# Side-chain swaps in an antibody Fv against a glycoside hydrolase family 13 domain protein

The starting design was an antibody Fv that sat across strands and loops of its target, a glycoside hydrolase family 13 domain protein from Verrucomicrobiota.

The target sequence, possibly one domain of the protein: MAKQTEIPKKQAFRFTDPSAQSVQLVGDFTEWQKQAIPMHKGTGGVWTASVDLKPGMHHYLFIVDGEWCDDPECTLRVPNAYGGQNMVRKVV

The starting Fv: VH: QVQLQQSAAELARPGASVKMSCKASGYTFRSSISHWIKQRPGQGLEWIGYIDLINGQTEYNQKFRDKTTLTADKSSSTAYMQLSSLTSEDSAVYYCARPYSNSVWFAYWGQGTLVTVSA VL: QAVVTQESALTTSPGETVTLTCRSSTGAVTEGHAANWVQEKPDHLFTGLIGGMGRRLPGVPARFSGSLIGDKAALTITGAQTEDEAIYFCALADSSQAVFGGGTKLTVL

Backbone model:
Amino acid sequence: MAKQTEIPKKQAFRFTDPSAQSVQLVGDFTEWQKQAIPMHKGTGGVWTASVDLKPGMHHYLFIVDGEWCDDPECTLRVPNAYGGQNMVRKVV
Amino acid sequence: QVQLQQSAAELARPGASVKMSCKASGYTFRSSISHWIKQRPGQGLEWIGYIDLINGQTEYNQKFRDKTTLTADKSSSTAYMQLSSLTSEDSAVYYCARPYSNSVWFAYWGQGTLVTVSA
Amino acid sequence: QAVVTQESALTTSPGETVTLTCRSSTGAVTEGHAANWVQEKPDHLFTGLIGGMGRRLPGVPARFSGSLIGDKAALTITGAQTEDEAIYFCALADSSQAVFGGGTKLTVL
Repeated sequence: MAKQTEIPKKQAFRFTDPSAQSVQLVGDFTEWQKQAIPMHKGTGGVWTASVDLKPGMHHYLFIVDGEWCDDPECTLRVPNAYGGQNMVRKVV
Repeated sequence: QVQLQQSAAELARPGASVKMSCKASGYTFRSSISHWIKQRPGQGLEWIGYIDLINGQTEYNQKFRDKTTLTADKSSSTAYMQLSSLTSEDSAVYYCARPYSNSVWFAYWGQGTLVTVSA
Repeated sequence: QAVVTQESALTTSPGETVTLTCRSSTGAVTEGHAANWVQEKPDHLFTGLIGGMGRRLPGVPARFSGSLIGDKAALTITGAQTEDEAIYFCALADSSQAVFGGGTKLTVL
């Protein structure tokens, strides 16, 4: 069984909003808004981005037209220190 | 336009329980949190807690943890709050509030549910 | 848990600029406290104004602004109007929770 503790794995993120003009992926791995990753709008208003993440737990959110938004497809969530919640991506 | 419709006023006896509802319509998916707030006359607002309609996760103000139970029905966009073991201290108006986004917590408010506890 | 403190009452006049403040018992208010401001009008009509310290909700008049002033969150009404007479509550993040202040009754004469 191969160990994956240090090797980043490509992780796909998606957010569906046909009316949005911009969507950015932000998280602990982007220093939140500092290195936000622009997502690309595809067919049906499905925004996507890919990022290499090491195994472990990664906290994230989307910025949709300037507003900090949950990922509605993410059920693993933790409270943040700002009165809201962070989404959690587990990379194995 | 977001609208929050709360259930009708409740008249209850000490020791009873009441369960109230808050149905959202027209809301966005910027956040799935439903907040609950208590207002007694002359005491301002007290945050009770919230429930996440997607996964049922709750956060409670410690003061209310043994008093309140928050539940939700995601498919109808309805949050519920049950108050148990009622006393006169529970007589208040109870509001639900929904966020605009992760950092804008109390954007939209229901009209309130009046709970009156009397012997 | 933090105690959040607001002025109990303020009086202003139409056209004046008035600033309401919101402080925390645990120390200086910072951007991370994500101050939220809510207006209560008669009878129990609550409307969100501002969150995330300075983000104004769509539809809220531009005369309302949120900011940090010194060690407090502040709500400034630039050019107050008679319909702004209301009770204003702030709320601050405290770990994973929200804490309301006692509210400020604003009178516009």

All structures and binding effects here came from calculation, not measurement. Numbering is sequential along each chain, rather than by an antibody scheme. Binder residues carry VH or VL; the others belong to the target.

VH supplied most of the contacts. VH Arg30 paired its backbone with that of Asp70, while VH Ser32, VH Asp52 and VH Ile54 gathered around Arg77. In CDR-H3, VH Asn102 lay against Leu61 and Trp68, and VH Trp105 covered Tyr82 and Gly83. VL Arg55 formed a salt bridge with Glu67. Each mutant was made from, and compared with, the best design at that point, called the parent.

## VH N55S

The swap VH N55S, in CDR-H2, was predicted to be tolerated, with no real change. Asparagine had hydrogen-bonded to the backbone of Thr75; serine rested against Arg77 instead, which may have offset the loss. The parent was kept.

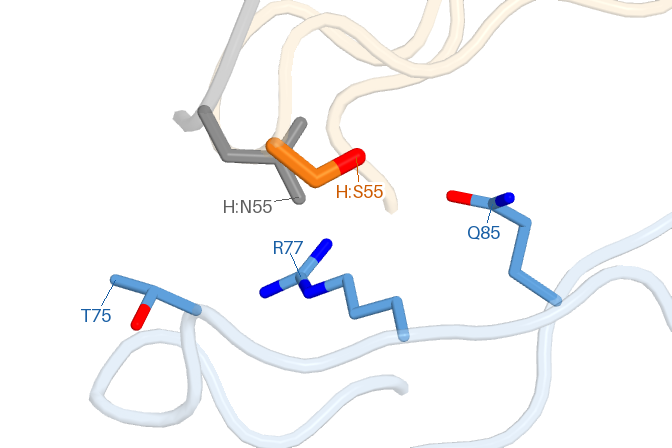
VH N55S, with the old side chain in gray, the new one in orange, and target Thr75, Arg77 and Gln85 in blue. Throughout, dashed lines are the polar contacts of just the one model drawn; the discussion ignores those that don't recur across predictions.

## VH S101T

The calculation disfavored VH S101T, in CDR-H3. Serine had both touched Glu67 and hydrogen-bonded to it, whereas threonine kept only the touch. Its extra methyl group may have turned the hydroxyl away from the carboxylate.

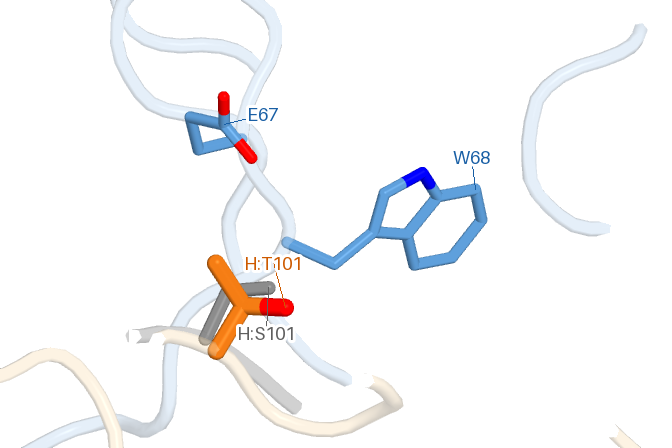
VH S101T beside target Glu67 and Trp68.

## VH S31R

VH S31R, in CDR-H1, was predicted to be severely damaging. Serine had only grazed Asp70, and the mutant could not be placed reliably on the target. A nearby acid might seem to invite arginine, but perhaps there was too little room.

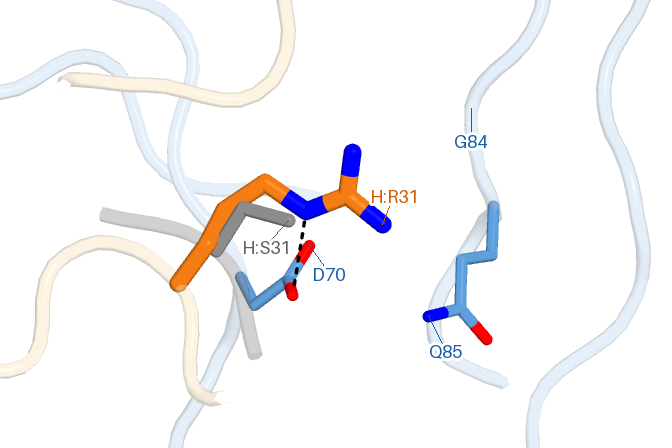
VH S31R with target Asp70, Gly84 and Gln85.

## VH Q57N

Shortening a CDR-H2 amide with VH Q57N was favored by the calculation. Glutamine had merely brushed Arg77, Pro79 and Gln85, while asparagine hydrogen-bonded to the backbone of Arg77. One methylene fewer apparently put the amide at a suitable distance. This mutant became the parent.

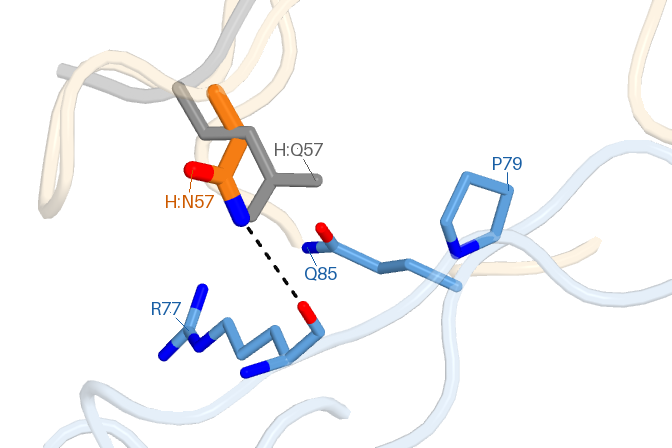
VH Q57N near target Arg77, Pro79 and Gln85.

## VH N102D with VL S96K

Together, VH N102D and VL S96K were strongly disfavored, and no dependable complex emerged. VH Asn102 had hydrogen-bonded to Asp70 and the backbone of Gln85, while VL Ser96, in CDR-L3, had skimmed Pro79 through Ala81. Aspartate would remove a donor and set acid against acid, a plausible cause, although neither swap was tested alone.

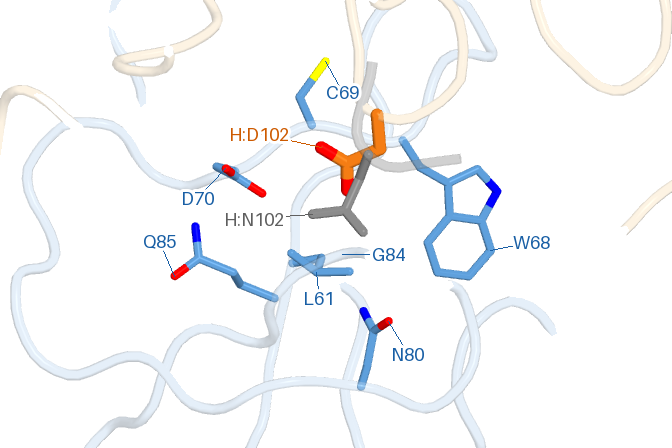
VH N102D among target Leu61, Trp68, Asp70, Asn80 and Gln85.

## VH S32P with VL R55K

The mutant combining VH S32P and VL R55K was predicted to suffer severe damage, and its placement was uncertain. VH Ser32 had bonded to Arg77 and, through its backbone, to Asp70; VL Arg55, in CDR-L2, had bonded to the backbone of Gly66. Proline has neither a hydroxyl nor a backbone NH, and lysine offers fewer donors than arginine, so either could have contributed.

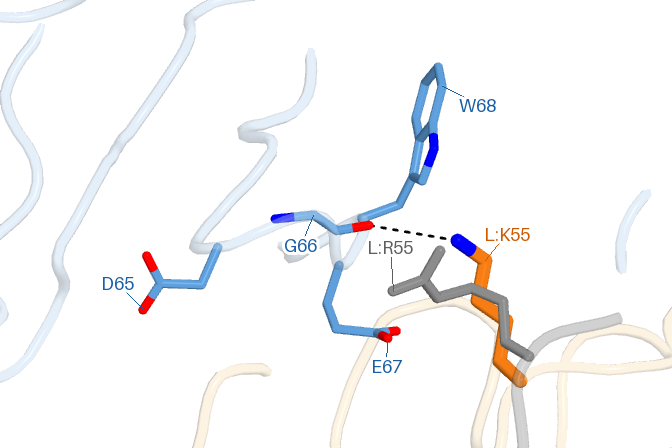
VL R55K with target Asp65, Gly66, Glu67 and Trp68.

## VH N55S with VL R55T

Pairing VH N55S with VL R55T left the prediction essentially unchanged. Serine again traded the Thr75 bond for contact with Arg77, and threonine gave up Gly66 and scarcely reached Glu67. New contacts, VH Ile33 against Gly84 and a bond from VH Tyr50 to Gln85, may have compensated. Neither swap was carried forward.

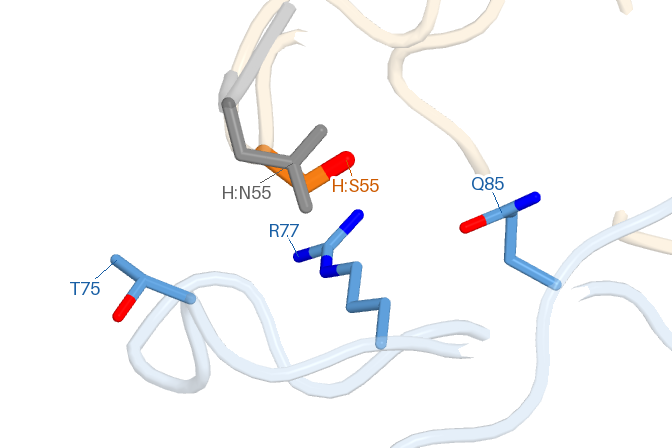
VH N55S alongside target Thr75, Arg77 and Gln85.

## VH N102V

VH N102V was disfavored by the calculation. Valine preserved the packing against Leu61 and Trp68 and the backbone pairing with Trp68, and even added contact with Cys69. It lost the hydrogen bonds to Asp70 and Gln85, however, suggesting that this site needed the amide as well as the bulk.

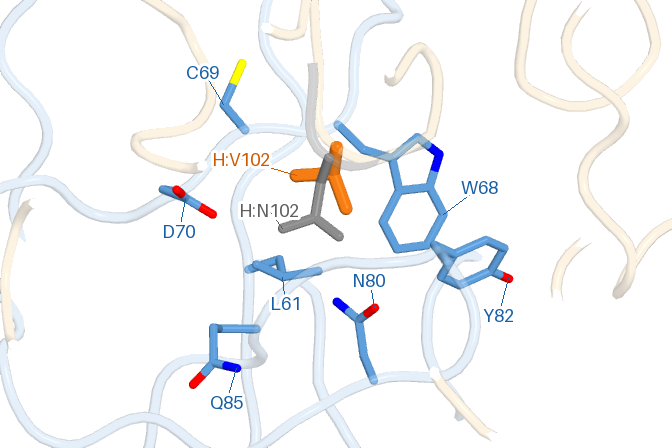
VH N102V amid target Leu61, Trp68, Cys69, Asp70 and Gln85.

## VH S101K with VL G32W

Severe damage was predicted for VH S101K with VL G32W. VH Ser101 had bonded to Glu67, and VL Gly32, in CDR-L1, had lain just within reach of Ala81 and Tyr82. The mutant gave no trustworthy bound structure. Both swaps added considerable bulk, so crowding at either site was possible.

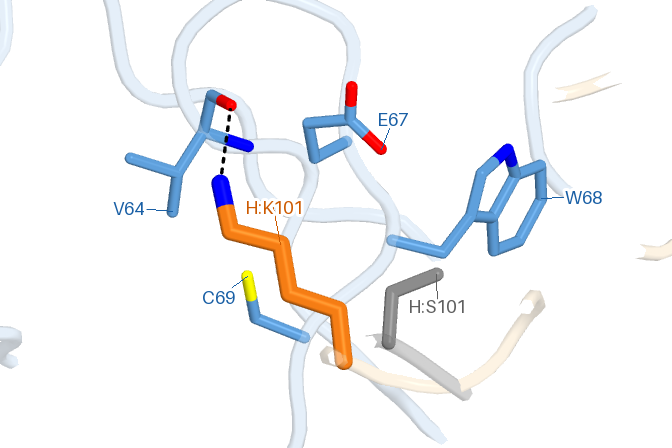
VH S101K near target Val64, Glu67, Trp68 and Cys69.

## VH N57Y

VH N57Y was predicted to be damaging. The ring lay against Pro79 and Gln85, but the bond to the Arg77 backbone disappeared. VH Glu59 also left Pro79, and VH Asn102 lost its hold on Leu61 and Gln85. Aromatic packing seemed a poor exchange for these contacts.

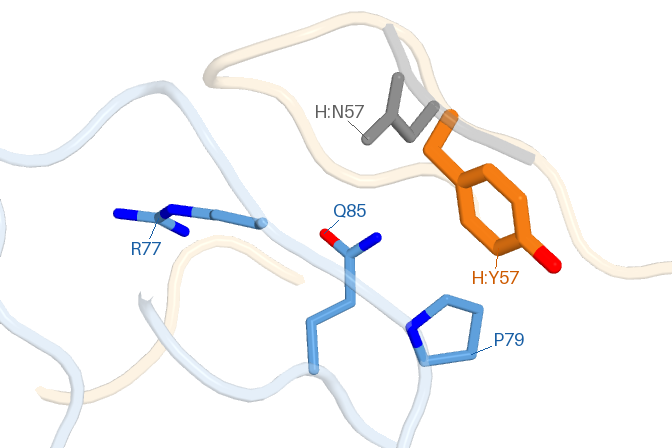
VH N57Y with target Arg77, Pro79 and Gln85.

## VH D52E

The calculation disfavored VH D52E, in CDR-H2. Glutamate retained the salt bridge with Arg77, but the Fv shifted. Despite new contacts, including a salt bridge from VH Arg30 to Asp17, the backbone pairing with Asp70 broke, and VH Ser32 and VH Ile54 let go of Arg77. The longer acid probably kept its partner at its neighbors' expense.

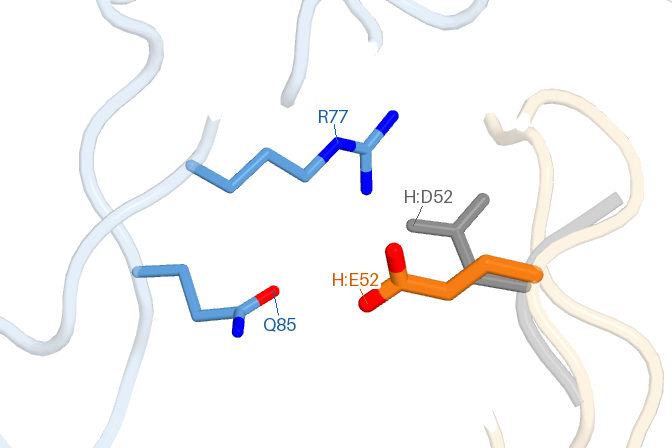
VH D52E with target Arg77 and Gln85, the old binder laid onto the new pose.

## VH N55L

VH N55L was strongly disfavored, and the calculation found no convincing way to seat the mutant. Leucine could not supply asparagine's hydrogen bond to Thr75. Yet serine had lost that bond harmlessly, so leucine's nonpolar bulk was the likelier problem.

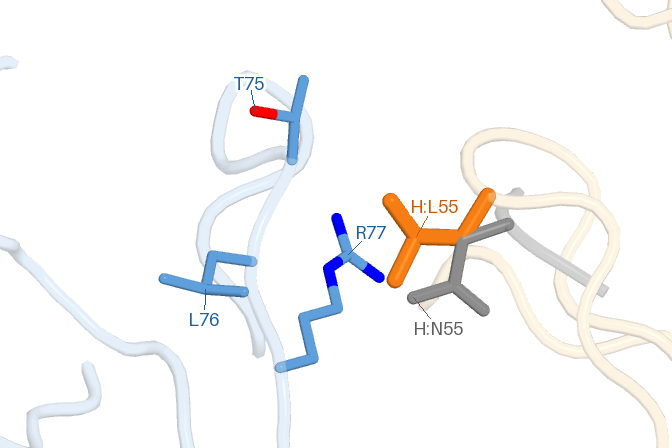
VH N55L beside target Thr75, Leu76 and Arg77.

## VH N55Q

Lengthening the amide with VH N55Q was predicted to be highly damaging. Glutamine exchanged the Thr75 bond for one to the Arg77 backbone and leaned on Leu76 and Arg77. These contacts did not explain so large a decline, though the result fitted a preference for short side chains here.

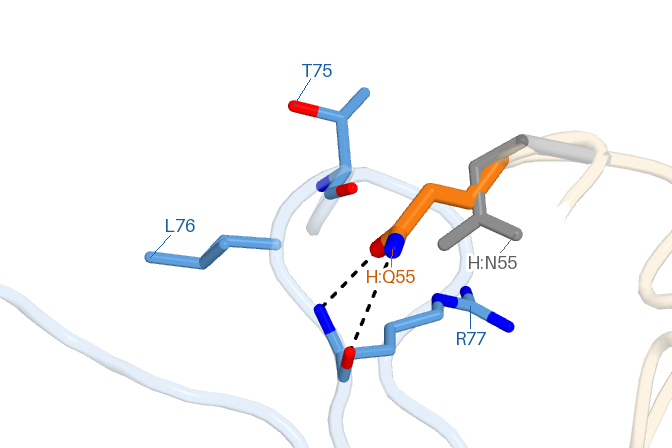
VH N55Q near target Thr75, Leu76 and Arg77.

## VH S32R

The calculation heavily disfavored VH S32R. Serine had bonded to Asp70 and Arg77, whereas the mutant had no reliable binding geometry. A long, positive side chain next to Arg77 could have brought both crowding and repulsion.

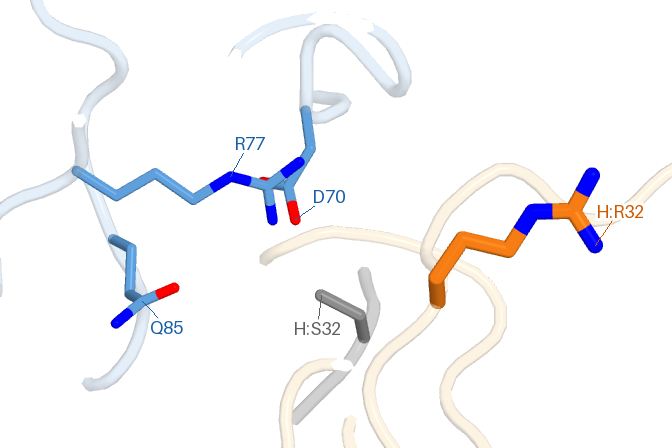
VH S32R with target Asp70, Arg77 and Gln85.

## VH N55Y with VL S96V

VH N55Y combined with VL S96V was predicted to be very damaging, leaving no credible complex to inspect. Tyrosine replaced the amide that had bonded to Thr75, and valine replaced a serine at the fringe of the interface. Excess bulk at VH position 55 would match the earlier mutants, but the VL swap could not be excluded.

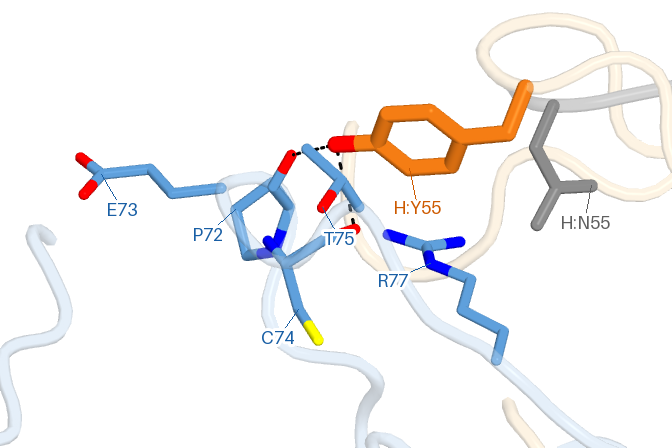
VH N55Y near target Pro72 through Thr75, and Arg77.

## VL R55Q

VL R55Q was strongly disfavored by the calculation. Arginine had touched Gly66 and bonded to its backbone; with glutamine, the Fv's position was unresolved. Losing a positive charge near Glu67 was an incomplete explanation, since threonine had been tolerated alongside VH N55S.

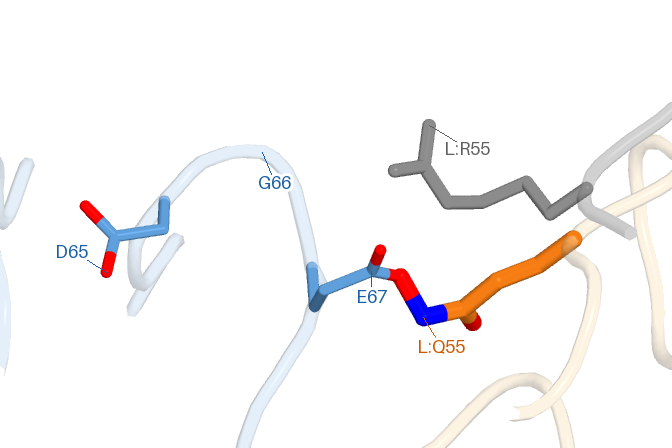
VL R55Q beside target Asp65, Gly66 and Glu67.

## VH W105P with VL L57I

The pair VH W105P and VL L57I was predicted to be advantageous. Tryptophan had lain against Tyr82 and Gly83, which proline only brushed, and VL position 57, in CDR-L2, had no lasting target contact before or after. Elsewhere, VH His35 gained a bond to the Gly83 backbone, VH Tyr50 met Gly83, and VH Ile33 met Gly84, while VH Ser101 and VL Arg55 lost their bonds to Glu67 and Gly66, respectively.

Removing the large ring may have let the target's glycine-rich loop settle closer to VH, although neither swap could be credited alone. Both passed into the new parent.

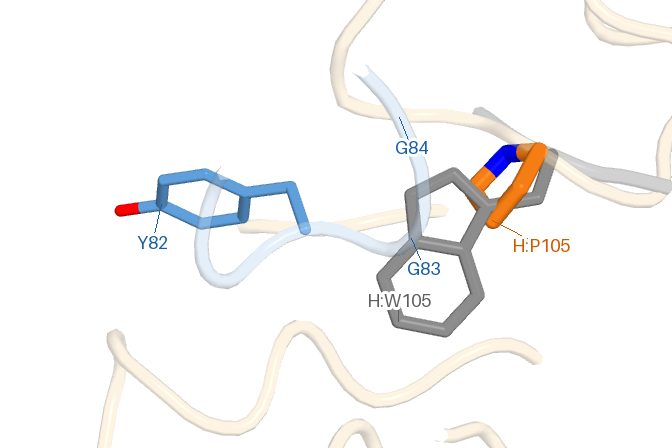
VH W105P with target Tyr82, Gly83 and Gly84.

## VL A98Q

The calculation favored VL A98Q, in CDR-L3. Alanine had made no persistent contact, but glutamine reached Gly83. VH Ser103 and VL Met53 also closed against Tyr82, and VL Ala93 against Ala81. The longer side chain plausibly filled space beside this loop, and the swap was kept.

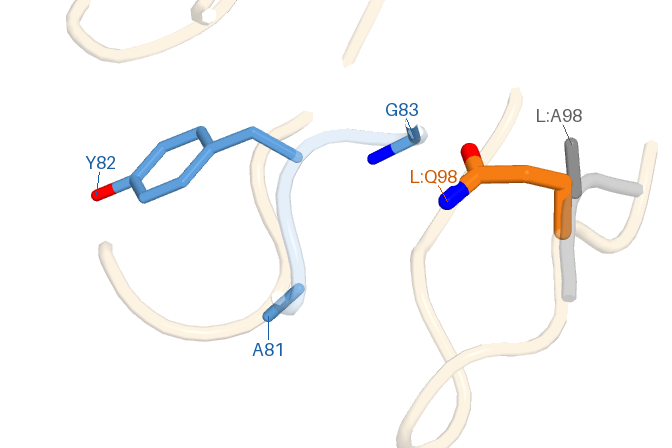
VL A98Q near target Ala81, Tyr82 and Gly83.

## VH Q57N, VH W105P, VL L57I and VL A98Q together

The best design overall carried these four swaps and was very strongly favored over the start, with a confidently predicted interface.

Its sequence: VH: QVQLQQSAAELARPGASVKMSCKASGYTFRSSISHWIKQRPGQGLEWIGYIDLINGNTEYNQKFRDKTTLTADKSSSTAYMQLSSLTSEDSAVYYCARPYSNSVPFAYWGQGTLVTVSA VL: QAVVTQESALTTSPGETVTLTCRSSTGAVTEGHAANWVQEKPDHLFTGLIGGMGRRIPGVPARFSGSLIGDKAALTITGAQTEDEAIYFCALADSSQQVFGGGTKLTVL

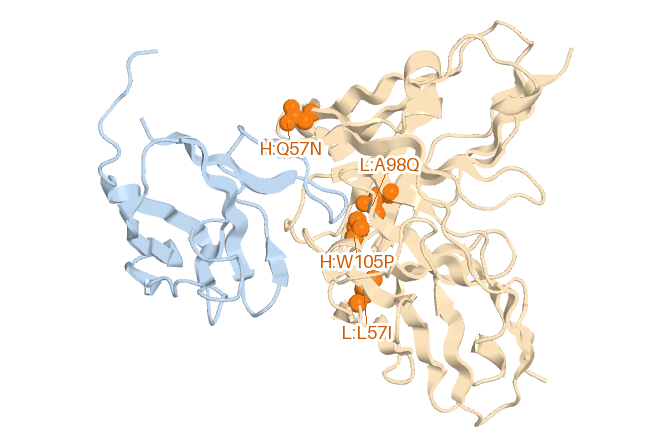
The whole final complex, with the target in pale blue, the binder in pale orange, and side chains that differ from the start as orange spheres.

So what did this target want from a binder? Around Arg77, the predictions favored short polar side chains: VH Ser32 for a hydrogen bond, VH Asp52 for the salt bridge, VH Asn57 for the target backbone, and asparagine or serine at VH position 55. From Glu67 to Asp70, they favored the small VH Ser101 and the amide of VH Asn102, supported by backbone pairing from VH Arg30. VL Arg55 finished in a salt bridge with Glu67, although threonine was tolerated there in one pairing.

At the loop from Ala81 to Gln85, the predictions favored contact shared among VH Ile33, VH His35, VH Tyr50, VL Met53 and VL Gln98, in a design with the compact VH Pro105 and its accompanying VL Ile57. They argued against arginine at VH positions 31 and 32, glutamine at VL position 55, removal of the VH Asn102 amide, and larger side chains around Arg77, where even one extra methylene was computed to be costly.